Biochemist: The target is an HTH hxlR-type domain-containing protein, or possibly one domain of it.

Target sequence: MTESELNKAIAPASYALNILAGKWNLKILAVLCSYNEIRYNELKRKVYGITGTMLNQSLKDLIENGIVQRVQYNEVPSRVEYSLTGAGLELIPIFEQLFLWGENQLEKSKS

The starting design, a 70-residue minibinder: SAKEELLSIIVELMKALKAGDKEKIEEALKKLEKFAEKNPEYAEQIYDVIEEIKKGNERAYAALFVIILN

Here is the predicted structure of the unmutated complex.
């Protein structure tokens, strides 16, 4: 199997890992999981330490990948809310299982 | 360390929530309250999570990972 063929074979796993390993992505997902929908400024405040530039880039990436959705409500003044898509919600239990597996492995190495 | 203590509480809470064990959920939430009292830099985030869980939003515990991942 060539390197190119191997890269194609693992691409689905690499895609998922890139979403989960993004510097701010897990924190953004955690906040969005905790709140049904949330405004930009509230999201920024709850993701401690993130700048507007970092949040904008992370949201753009997550929206382009279908993980986060942005909805603008036609009211005065205009209200924009962010939330997890169905695909985004599916990542939460995947991370939980990865976390539990890792915690268990680390606990075994201590005993 | 504070983060190791919080991690232990998160695991306890996650397991209690998945089991639907209300008594163990309350025990874990009390541990979170004590942790917040000892660690005021995280207190606002932790109290937000406790309030959401008490309202029935059990997914809110996920926000505690924001503290761990810093």
């Amino acid at each position: 199997m060539t390197e190119s063929e191997l890269n194609k074979a693992i691409a689905p796993a690499s895609y998922a890992l890139n979403i989960l390993a993004g510097k701010w992505n897990l924190k953004i997902l955690a906040v969005l999981c905790s709140y049904n929908e949330i405004r930009y400024n509230e999201l920024k405040r709850k993701v401690y330490g993130i700048t507007g530039t970092m949040l904008n880039q992370s949201l753009k990436d997550l929206i382009e990948n279908g993980i986060v959705q942005r909805v603008q409500y036609n009211e005065v003044p205009s209200r924009v809310e962010y939330s997890l898509t169905g695909a985004g919600l599916e990542l939460i239990p995947i991370f939980e299982q990865l976390f539990l597996w890792g915690e268990n492995q680390l606990e075994k190495s201590k005993s | 360390s504070a983060k190791e203590e919080l991690l232990s509480i998160i695991v306890e809470l996650m397991k209690a929530l998945k089991a639907g064990d209300k008594e163990k959920i309350e025990e874990a939430l009390k541990k979170l309250e004590k942790f917040a009292e000892k660690n005021p830099e995280y207190a606002e985030q932790i109290y937000d999570v406790i309030e959401e869980i008490k309202k029935g939003n059990e997914r809110a515990y996920a926000a505690l990972f924001v503290i761990i991942l810093n």

What is the site like?

Structural biologist: It is mostly helical, mixing nonpolar target residues such as Ile92, Phe95, Phe99 and Leu106 with charged ones such as Lys27, Arg45, Glu96 and Glu103. Loops supply Tyr35 and Tyr48. Every structure and binding effect we discuss is computed, and none is measured. The starting design has no reliable placement on the target.

Biochemist: What does E44Q do, in the binder's third helix?

Structural biologist: Computed binding stays about level. Removing the charge leaves the binder's placement uncertain, and the starting design remains the parent sequence.

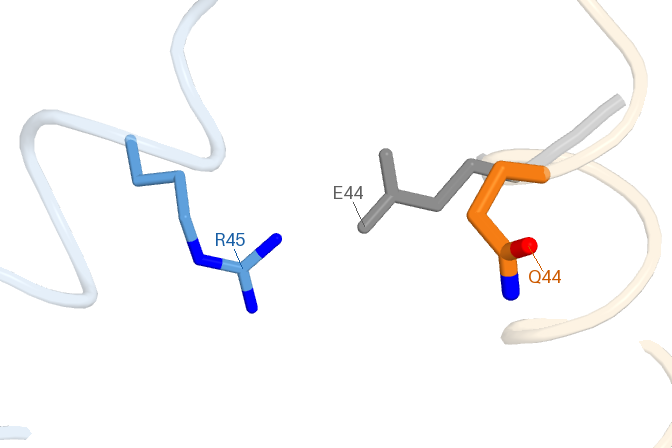
E44Q is shown with the old side chain in gray, the new one in orange and target Arg45 in blue. Here and below, any dashes link polar atoms that lie close in one sampled model; some don't hold up in repeat predictions, and the text doesn't count them.

Biochemist: And A60S, in helix 4?

Structural biologist: That candidate is predicted to bind worse. Serine is more polar and less helix-friendly than alanine, but there are no dependable contacts to show the cause.

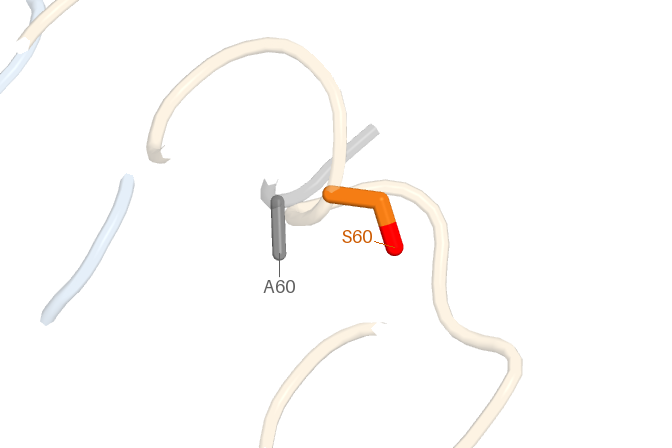
A60S is shown with the old binder laid onto the new pose and no target residue close enough to draw.

Biochemist: What about L69W, near the end of that helix?

Structural biologist: It makes no appreciable difference in silico. With either leucine or the larger indole ring, the docking is unresolved.

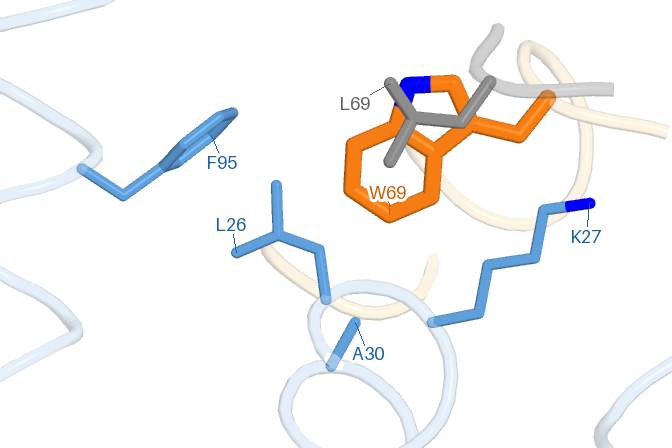
L69W is shown with target Leu26, Lys27, Ala30 and Phe95.

Biochemist: How do R59V, in the loop before helix 4, and A63P, within the helix, fare together?

Structural biologist: Computed binding goes down, still without a settled pose. Proline may disrupt the helix, but its effect cannot be separated from that of losing arginine.

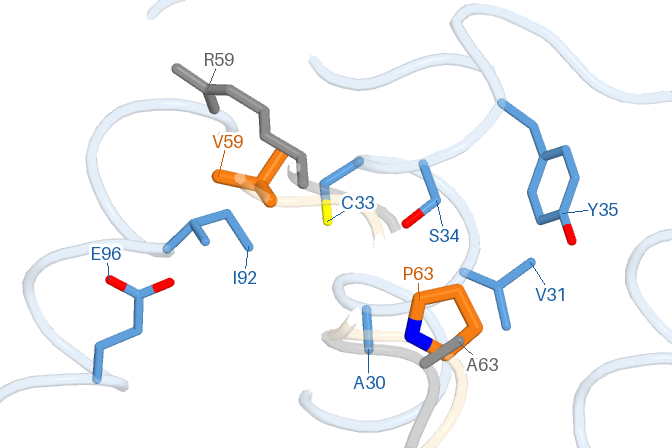
R59V and A63P are shown with target residues including Val31, Ser34 and Ile92.

Biochemist: And K18N in helix 1 with V66D in helix 4?

Structural biologist: The pair underperforms in silico. One substitution removes a positive charge and the other makes a nonpolar position acidic. Without a trustworthy complex, I cannot single out either.

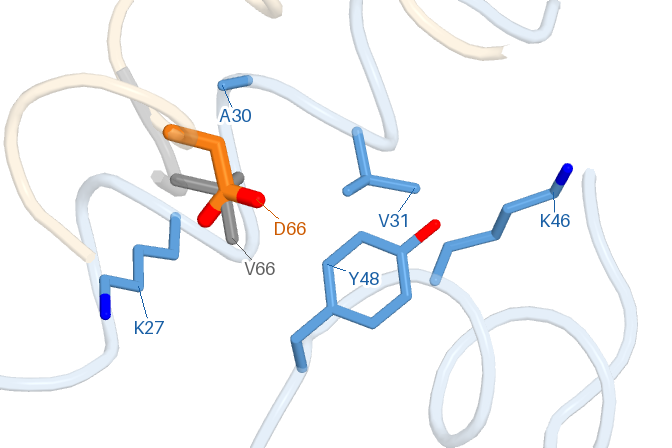
V66D is shown with target residues including Lys27, Ala30 and Tyr48.

Biochemist: What happens with N70Q, at the binder's C-terminus?

Structural biologist: Predicted binding is essentially unchanged. The amide reaches slightly farther, and the binder still has no clear placement.

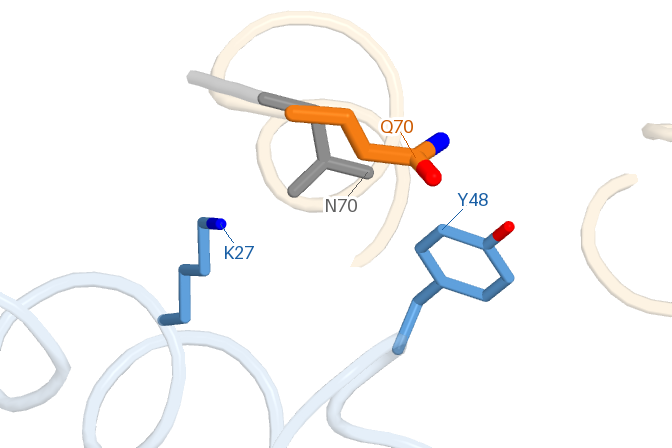
N70Q is shown with target Lys27 and Tyr48.

Biochemist: What does K18N do alone?

Structural biologist: It gives a predicted loss, so the earlier pair's result need not come from V66D. Lysine's charge or helix preference may matter, though the pose is too uncertain to tell.

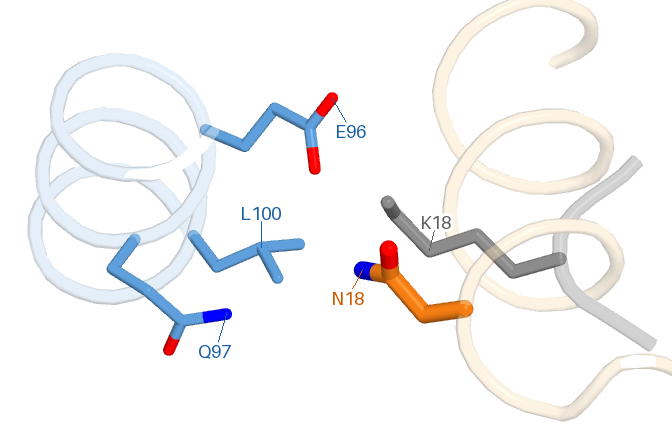
K18N is shown with target Glu96, Gln97 and Leu100.

Biochemist: How about R59W with N70V?

Structural biologist: This candidate is predicted to bind worse. Both polar loop positions become hydrophobic, and no reliable contacts explain the decline. The parent sequence is still the starting design.

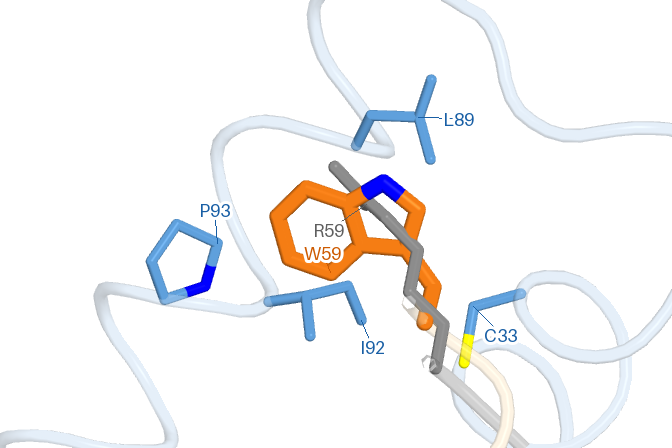
R59W is shown with target Cys33, Leu89, Ile92 and Pro93.

Biochemist: And A62F, in helix 4?

Structural biologist: Computed binding goes up sharply, and this becomes the parent sequence. The binder now has a defined pose, with its Phe62 nestled against target Cys33, Ile92, Phe95 and Phe99. The ring probably fills a hydrophobic hollow that alanine's methyl group cannot, anchoring the helix.

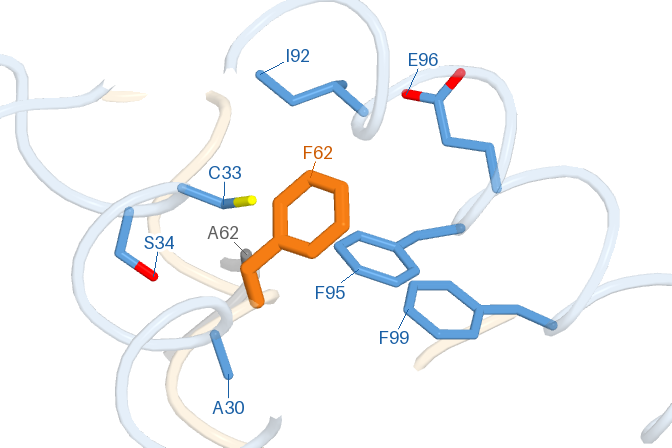
A62F is shown with target residues including Cys33, Ile92, Phe95 and Phe99.

Biochemist: What comes of L7F in helix 1 together with A63L in helix 4?

Structural biologist: The candidate outperforms the parent sequence in silico, and both substitutions are kept. Binder Leu7 only grazes target Gly102 and Leu106, whereas Phe7 rests against them and against Phe99 and Glu103. Binder Leu63 retains alanine's backbone hydrogen bond to target Ser34 and adds packing with Val31, Ser34 and Tyr35.

Elsewhere, binder Lys18 now meets target Glu96, while binder Glu52 leaves target Tyr35 and binder Ala60 loses its backbone hydrogen bond to target Ser34. Broader nonpolar coverage plausibly outweighs those losses, but neither substitution can take the credit alone.

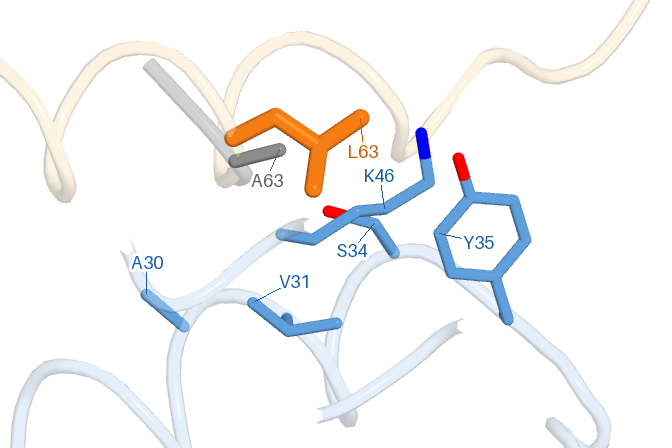
A63L is shown with target residues including Val31, Ser34 and Tyr35.

Biochemist: What about S8L, in helix 1?

Structural biologist: It brings a predicted gain and is carried forward. Serine has no persistent contact, while leucine lies against target Glu103 and Leu106. It likely extends the nonpolar face beside binder Phe7, and may also steady the helix.

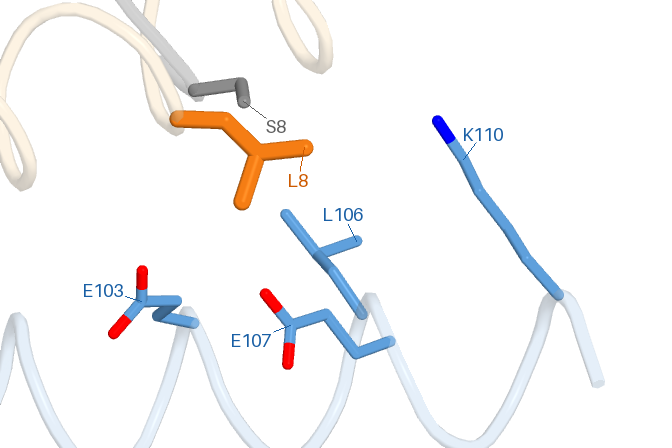
S8L is shown with target Glu103, Leu106, Glu107 and Lys110.

Biochemist: And F62M, back in helix 4?

Structural biologist: Computed binding goes down steeply, so the binder keeps Phe62. Methionine still touches target Cys33 and Phe99 but gives up Ile92 and Phe95. Binder Arg59 also parts from target Ile92, and binder Leu63 loses its backbone hydrogen bond to target Ser34. With alanine also faring poorly here, I infer that being nonpolar is not enough, and that the hollow suits a broad, rigid ring.

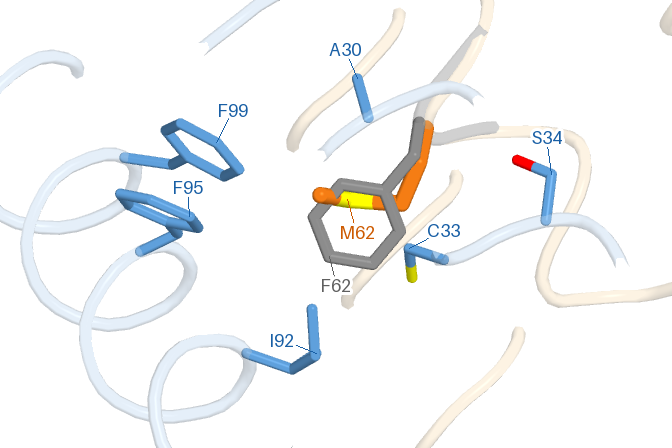
F62M is shown with target residues including Cys33, Ile92, Phe95 and Phe99.

Biochemist: How does Q45R do, in helix 3?

Structural biologist: It is predicted to bind about as well as the parent sequence, which stays. Glutamine has no steady partner in this comparison, and arginine merely brushes target Tyr48. Meanwhile, binder Asn70 loses its hydrogen bond to target Lys27. These changes may be minor or may cancel.

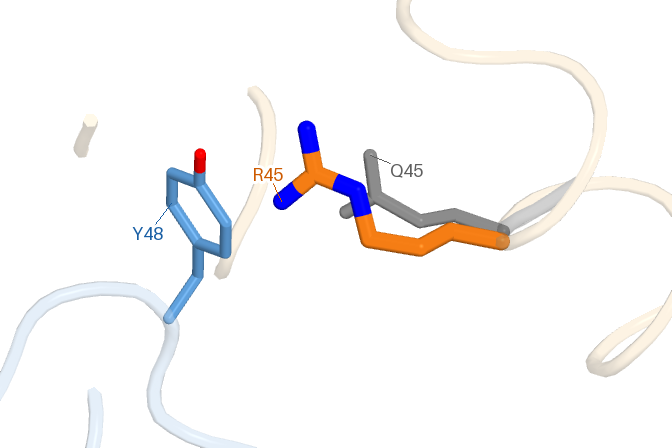
Q45R is shown with target Tyr48.

Biochemist: And D48E, in the same helix?

Structural biologist: Computed binding holds steady, and the substitution is not adopted. Aspartate makes no lasting contact, while the longer glutamate forms salt bridges with target Arg45 and Lys46. The contacts alone don't explain the flat result, though the cost of stripping water from charges can offset their attraction.

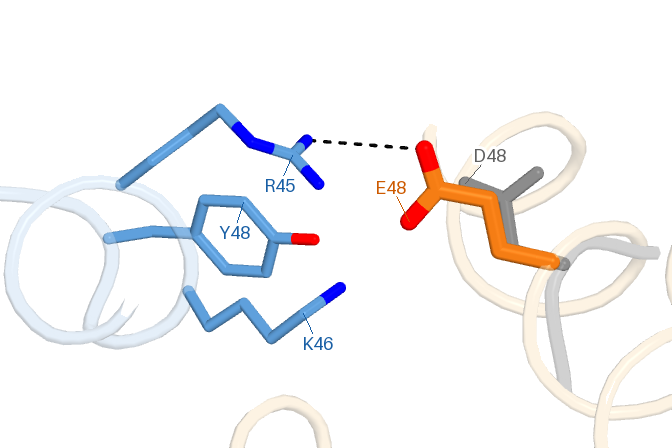
D48E is shown with target Arg45, Lys46 and Tyr48.

Biochemist: What does E4Q do, early in helix 1?

Structural biologist: It is neutral in silico, so binder Glu4 stays. Both side chains lean on target Leu106, suggesting that this contact depends on their similar shape more than on charge.

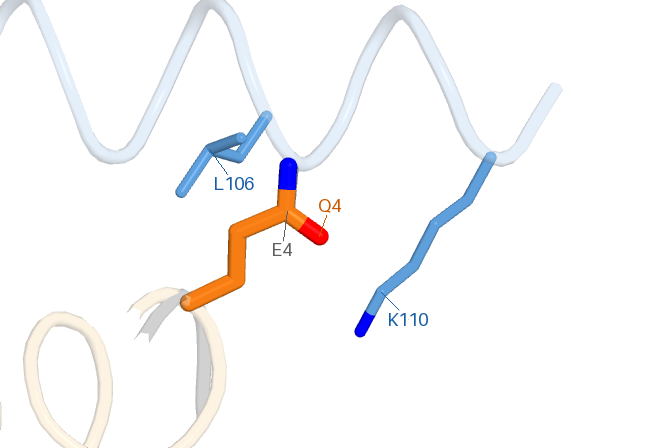
E4Q is shown with target Leu106 and Lys110.

Biochemist: And I10M, farther along that helix?

Structural biologist: The candidate is predicted to bind better and becomes the parent sequence. Isoleucine has no consistent target contact, but methionine reaches target Phe99. Binder Met14 also gains contact with that ring, binder Glu52 returns to target Tyr35, and binder Phe65 meets target Leu26, although binder Lys15 loses its packing with target Leu100. The longer, unbranched side chain may let the surrounding interface settle more closely.

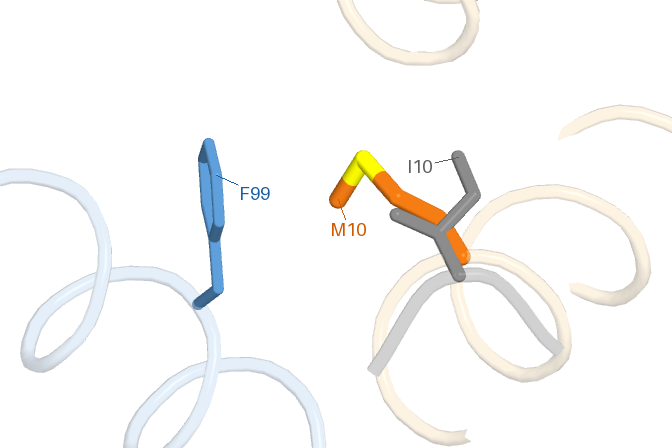
I10M is shown with target Phe99.

Biochemist: Which design comes out best overall?

Structural biologist: The one carrying L7F, S8L, I10M, A62F and A63L. It is predicted to bind far better than the starting design, with a confidently modelled interface.

Its sequence: SAKEELFLIMVELMKALKAGDKEKIEEALKKLEKFAEKNPEYAEQIYDVIEEIKKGNERAYFLLFVIILN

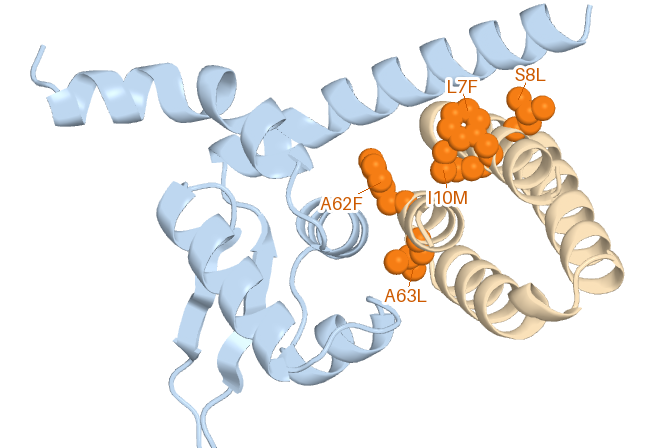
The final complex is shown with the target in pale blue, the binder in pale orange and the side chains that differ from the start as orange spheres.

Biochemist: So what does this target want from a binder?

Structural biologist: The predictions favor well-fitted hydrophobic side chains on binder helices 1 and 4. Foremost is phenylalanine at binder position 62, set among target Cys33, Ile92, Phe95 and Phe99. Binder Phe7 and Leu63, favored as a pair, cover the target's surface around Gly102 and Ser34 respectively. Leucine at binder position 8 extends the packing along target Glu103 and Leu106, and methionine at 10 helps surround target Phe99.

Polar contacts accompany this core in the final model. Binder Lys15 and Lys18 form salt bridges with target Glu103 and Glu96 respectively, and binder Arg59 hydrogen-bonds to target Cys33, Ser34 and Asn36. Of these binder residues, only Lys18 has support from an isolated substitution.

The predictions argue against alanine or methionine at binder position 62. More tentatively, since those poses are uncertain, they disfavor A60S, K18N and the pairs that replace binder Arg59. Extra salt bridges from helix 3 bring no computed benefit, so the favored approach is to fill the hydrophobic hollow first and then widen the packing around it.